The target was the ribonuclease P protein component from Pseudomonadota.

Target sequence: MSVSHTEGAGNNGELRPAGISIGRLRKRPEFQRVAKGRRYHAPGFTVQCAPRDDNETLARFGLTITRKVGTAVERNRIRRRLRAVLATSSDIPSKPGHDYVLVARREALYLPFPELIRDMQTAISGVGGKSRRKTPDKNPE

Starting nanobody, numbered sequentially along the chain: EVQLVESGGGLVQTGDSLRLSCAASGSNFRYNTMAWFRQAPGKQRELVARVDYDGDTKYADFAKVRFTISRDTAKQTVYLQMSSLRPEDTAVYYCAVSKVITMYWGQGTQVTVSS

A model of the two together, with the target as the first chain:
């Protein structure tokens, strides 16, 4: 199992710019809860999703990369690639107050990066669904 | 680089209304959630309201009757209309935008409600 660095951890990071928070799953019960939620299968990973019962806004993401997927070097590459998709793409339609887990497959090692981005966009859209909009009975601006 | 510019804060009296605005610029925010939080002295920051790209909203219990969040997607701007303001609403109000794993925070705007 590759060791993940904590440099990307939310408010603990040393190089974190002021005014930024990063959403990350940390604890096994959180992963277990999300695993019971909705899921969507993409070529390089499966997305699992569950809503939270809190007043937080930020979506949180976790990664599961088991040893059967590859060697430690290969698993680290998968981790870097998936984190890069999440960190650099602005077109991933995550929903507020939801937790997501990416369960990696070996294909994430070699699929072209643009395909990983598109697959992530499709999977997050599909697993999240669309909420029906309601307009409050108040005078809007 | 993401920038959030809040405006509309100030000193008002109990019962007054106030409208906060926050414009987001920098990167593409097509699938974002926009939110207002507040923090009174000595208290933890708390959600006031949020609105996602689909228009779904969530309000804190204290805000549900008296405050309305709305957004203008074309201008990438979120608004908070506050009515029937009370001294306990005195706080720094923060705009926030959530993009994937990252939440960006504005510098905050002071709202002070005098008796």

All structures and outcomes described here were computed, not measured in experiments.

## Trial 1

With R50L/D56N, the binder was predicted to bind less avidly than the starting design. In CDR2, R50 had hydrogen-bonded to the backbone of target E56 and packed against target T57 and P96, whereas leucine kept only P96. Neutral N56 gave up the salt bridge to target K95. The pose shifted, and other contacts with target N55 and T57 disappeared. Either polar loss could have contributed.

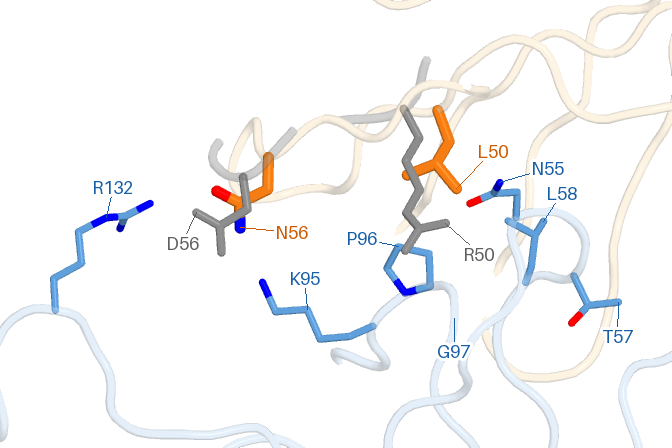
R50L/D56N near target T57, K95 and P96, with old side chains in gray, new ones in orange and target residues in blue. Here and below, any dashes link polar atoms that lie close in one sampled model; the description keeps to bonds found in a majority of the models.

## Trial 2

K58H/M103E made the modelled binder far less sticky toward the target, leaving no reliable pose. K58 in CDR2 had hydrogen-bonded to target N55 and the backbone of target D54. M103 in CDR3 had paired with the backbone of target S21 and packed against target T57 and L58. Histidine may have lacked lysine's reach, or glutamate may have placed a charge in an uncharged site.

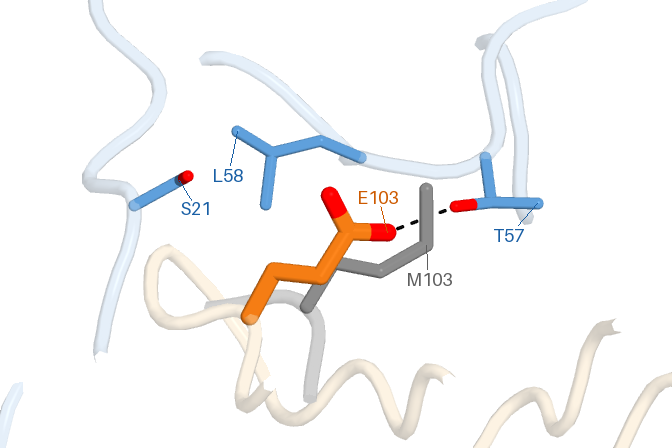
M103E near target S21, T57 and L58.

## Trial 3

Y31N appeared to hurt predicted binding. The CDR1 tyrosine had lain against target D91, I92 and P93, and the smaller asparagine only grazed that loop. In this pose, the ring probably supplied useful packing.

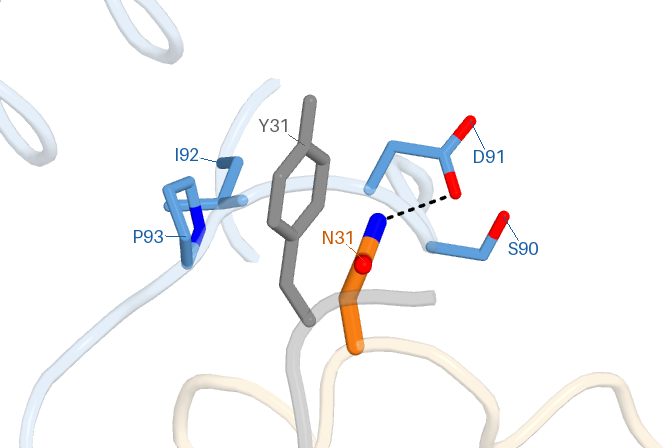
Y31N beside target residues S90 to P93.

## Trial 4

With D52I/S98W, the binder was expected to bind far less avidly, and its position became uncertain. D52 in CDR2 had formed a salt bridge with target K95 and packed on target P96. S98 in CDR3 had only brushed target T57, L58 and A59. Isoleucine may have suited the loop poorly, or tryptophan may have been too bulky for the space.

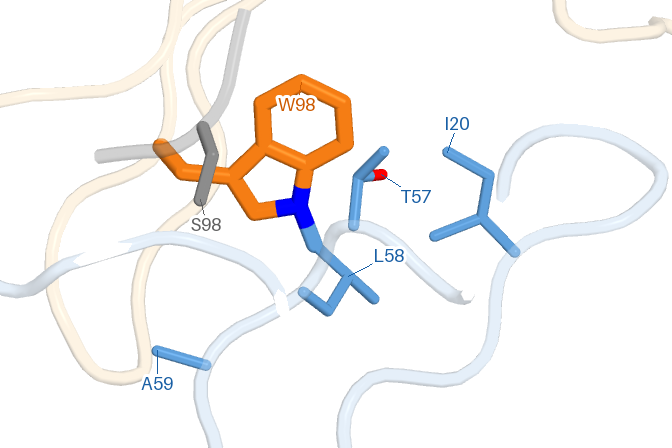
S98W near target T57, L58 and A59.

## Trial 5

R30E rendered the binder less sticky in the prediction, with no dependable pose. R30 in CDR1 had formed a salt bridge with target D91. Reversing the charge removed that attraction and plausibly set two acids against each other.

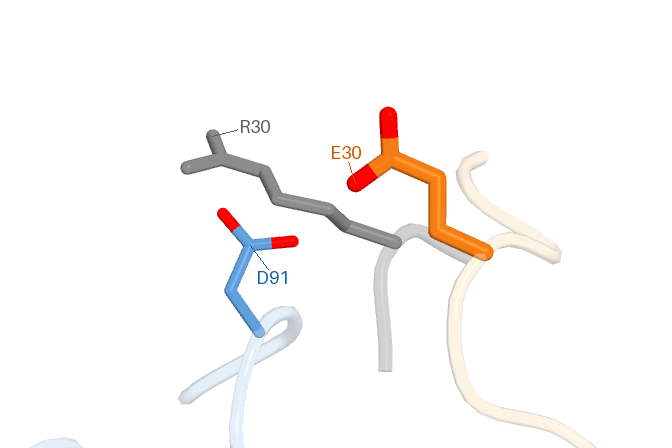
R30E beside target D91.

## Trial 6

D52Y/Y104T seemed to hurt computed binding severely, and the complex could not be placed with confidence. The edits removed the aspartate that met target K95 and P96, along with the CDR3 ring that rested on target I20. Their effects could not be separated.

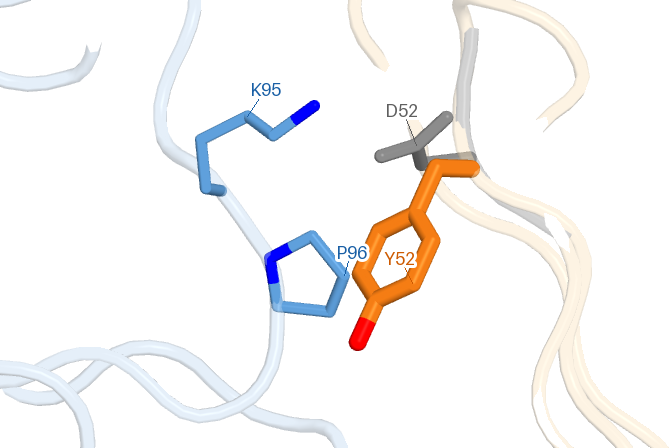
D52Y near target K95 and P96, with the variant laid onto the earlier design's pose.

## Trial 7

With T57M/I101D, the binder was predicted to bind more avidly, and this became the best design so far. Binder position 57, in CDR2, had no persistent target contact before or after. In CDR3, aspartate kept the backbone hydrogen bond to target G23 and the packing on target F61, but lost isoleucine's contacts with target I22 and L86.

As the pose shifted, binder R50 gained a hydrogen bond to target T57 and the binder's V100 backbone gained one to target S94, while binder Y31 left target I92. Trading hydrophobic packing for a charge did not itself explain the gain, which may have come from the rearrangement.

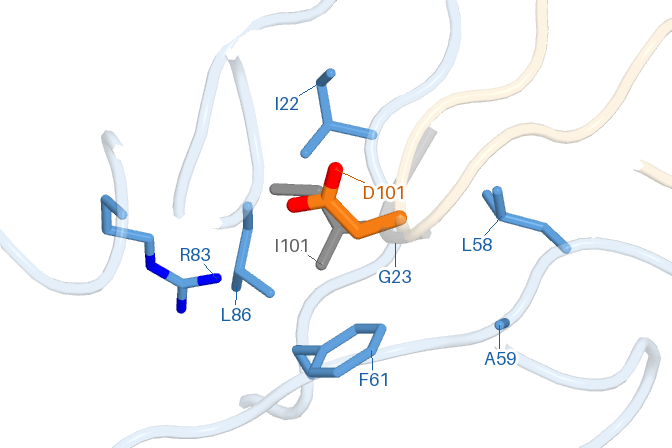
I101D near target I22, G23, F61 and L86.

## Trial 8

Y53S/D101I left the modelled binder far less sticky than the best design so far. Isoleucine regained the packing on target I22 and L86, but serine in CDR2 lost the tyrosine's hydrogen bond to the backbone of target P93 and its packing on target P93 and K95. Binder N28 also stopped packing on target S90. Losing the tyrosine may have added to any cost of reverting position 101.

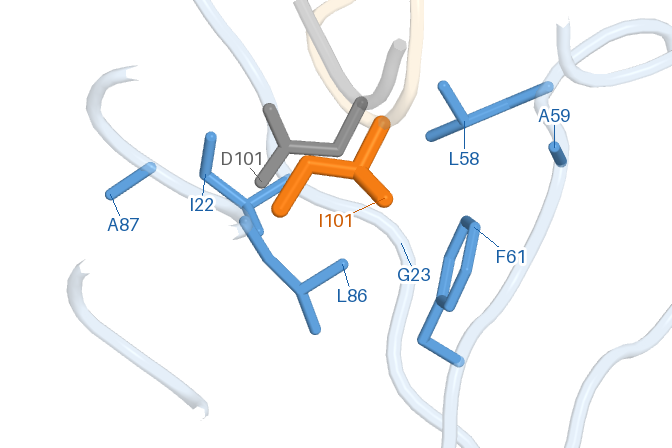
D101I near target I22, G23, F61 and L86.

## Trial 9

M103Q appeared to help predicted binding and was carried forward with T57M/I101D. Glutamine retained the backbone pairing with target S21 and the packing on target L58, and added hydrogen bonds to target T57 and the backbone of target L58. Binder L47 gained packing on target N55, while binder R50 lost its bond to target T57 and binder N28 its packing on target S90. A neutral amide of about methionine's length probably fitted the same space while satisfying nearby polar groups.

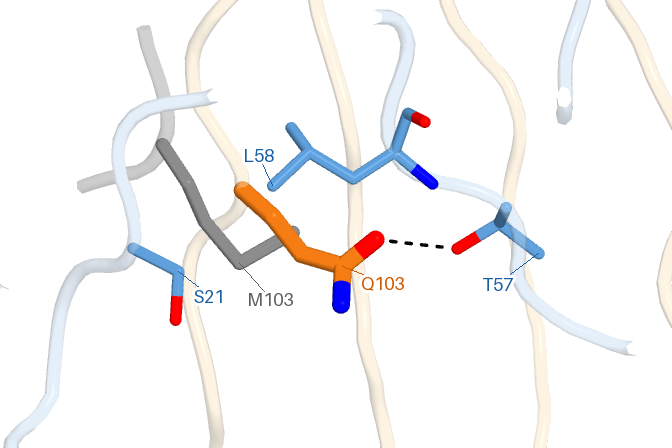
M103Q near target S21, T57 and L58.

## Trial 10

With T102V/Q103F, the binder was expected to bind far less avidly, and no trustworthy pose emerged. T102 in CDR3 had packed on target I22, and valine kept its shape but lacked the hydroxyl. Phenylalanine could not make glutamine's side-chain hydrogen bonds and may have crowded target T57 and L58. It was the more drastic edit, but was not tested alone.

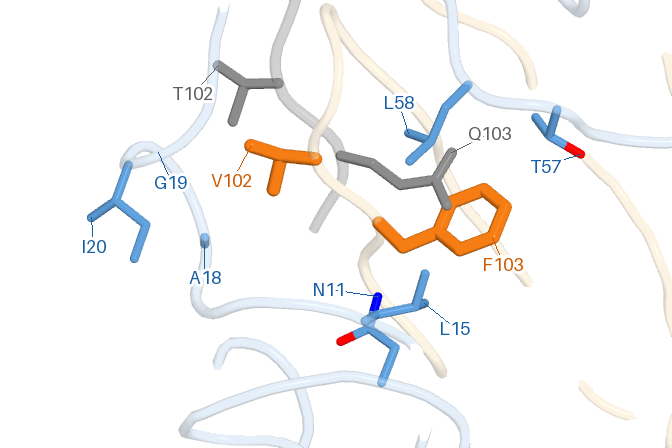
T102V/Q103F near target I20, T57 and L58.

## Trial 11

N28Y/D101L made the binder less sticky in the model. N28 in CDR1 had only skimmed target S90, and tyrosine found no lasting contact. Leucine kept the contacts with target G23 and F61 and added target L86. However, the binder's V100 backbone lost its bond to target S94, and binder T102 left target I22. Extra hydrophobic contact at position 101 may have come at its neighbours' expense.

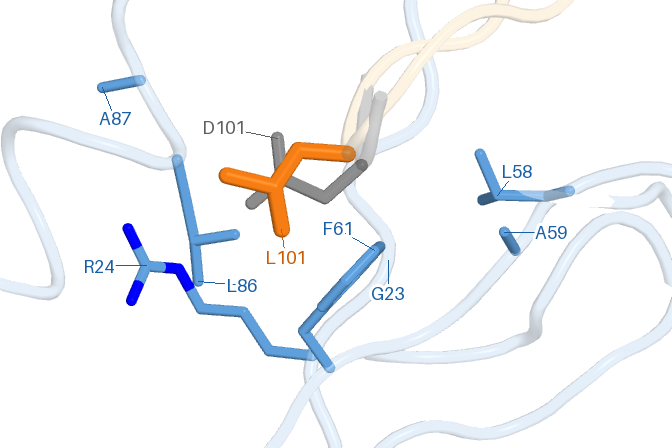
D101L near target G23, F61 and L86.

## Trial 12

Y31F/K99F seemed to hurt predicted binding greatly. Phenylalanine at 31 lost the tyrosine's packing on target D91 and P93. At 99 in CDR3, it packed on target S89 and S90, where lysine had made only glancing contact. In the shifted pose, binder N32 hydrogen-bonded to target S94 and the I92 backbone, and binder Y53 to target D91, but the bond from binder V100 to target S94 disappeared. These mixed changes did not account for so large a decline.

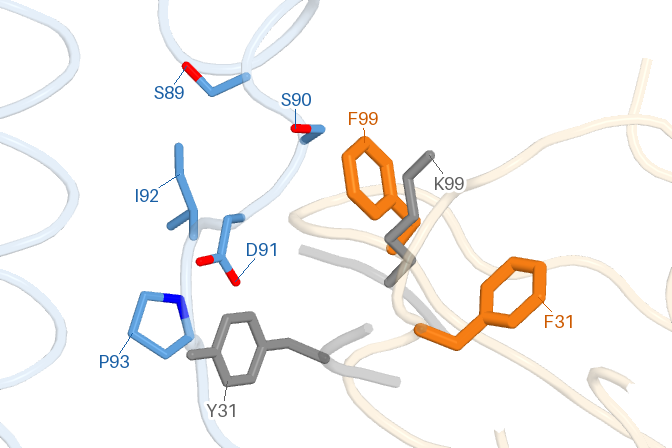
Y31F/K99F beside target residues S89 to P93.

## Trial 13

With R30F/D52P, the binder was computed to bind far less avidly and had no reliable pose. By then, R30 was only just in contact with target D91, and D52 only packed on target P96, so lost salt bridges could not explain the result. Proline may have distorted CDR2, although an effect of phenylalanine could not be excluded.

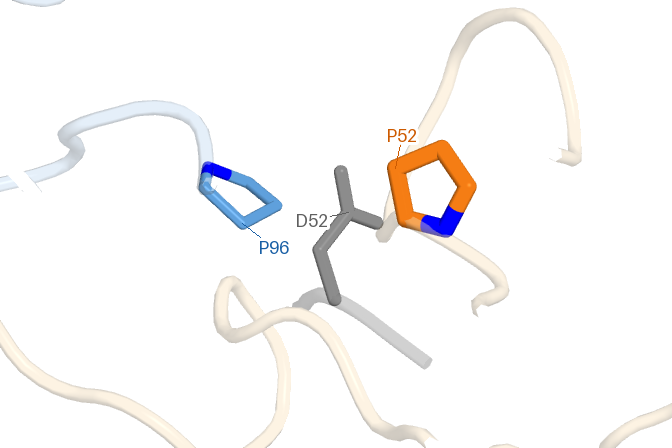
D52P beside target P96.

## Trial 14

F29S/S98G rendered the binder stickier in the prediction, and both edits were kept. F29 in CDR1 had made no consistent target contact, whereas serine hydrogen-bonded to target S90. Glycine gave up the faint contact of S98 with target T57.

The pose shifted, and binder N32 packed on target P93 and hydrogen-bonded to target S94 and the I92 backbone. Binder Y31 left target D91 and P93, and binder T102 left target I22. The smaller residues may have let the loops settle more favorably, but neither could be credited alone.

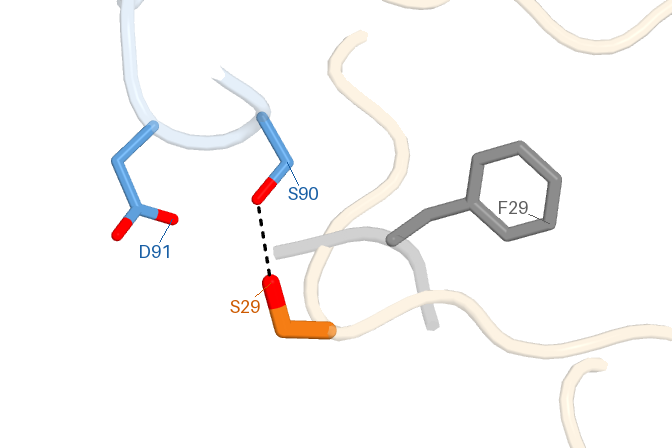
F29S near target S90 and D91.

## Trial 15

Y104R appeared to hurt computed binding severely, leaving the pose unresolved. The tyrosine had packed on target I20, next to the backbone pairings made by binder Q103 and W105. A flexible, charged arginine was probably a poor substitute for a ring on this hydrophobic side chain.

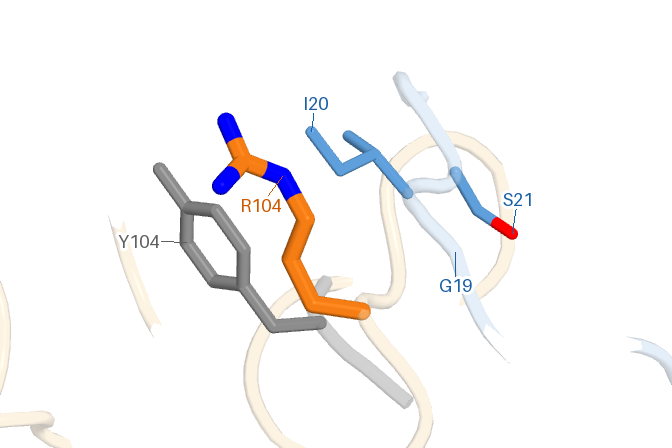
Y104R near target G19, I20 and S21, with the variant laid onto the earlier design's pose.

## Final design and target preferences

The best design overall came from trial 14 and carried F29S/T57M/S98G/I101D/M103Q. It had a confidently modelled interface and was predicted to bind far better than the start.

Final sequence: EVQLVESGGGLVQTGDSLRLSCAASGSNSRYNTMAWFRQAPGKQRELVARVDYDGDMKYADFAKVRFTISRDTAKQTVYLQMSSLRPEDTAVYYCAVGKVDTQYWGQGTQVTVSS

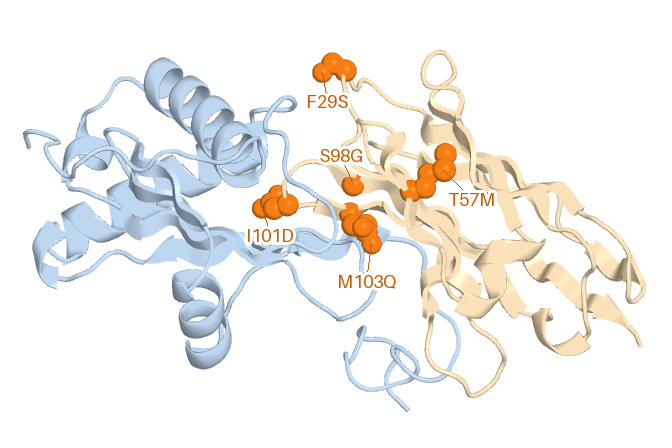
The whole final complex, with the target in pale blue, the binder in pale orange and the side chains that differ from the start as orange spheres.

The predictions favored backbone pairing of binder positions 101, 103 and 105 with target G23, S21 and G19. The clearest side-chain preferences were a neutral amide at binder 103, bonding to target T57 and L58, and tyrosine at 104 against target I20. Binder V100 supplied hydrophobic packing on target F61, L86 and I92, while the leading designs had aspartate at 101.

Along the target's S90 to P96 loop, the favored design used small polar side chains at binder 29 and 32, with R30 against target P93 and D52 against target P96. Binder R50 and K58 met target T57 and N55, and framework R45 formed a salt bridge with target E56.

Single edits argued against glutamate at binder 30, arginine at 104 and, in the starting pose, asparagine at 31. Paired edits suggested, less firmly, keeping R50, D52, Y53 and K58, and avoiding bulk at 98, an acid or ring at 103, and larger hydrophobic residues at 101. More hydrophobic contact did not by itself improve predicted binding.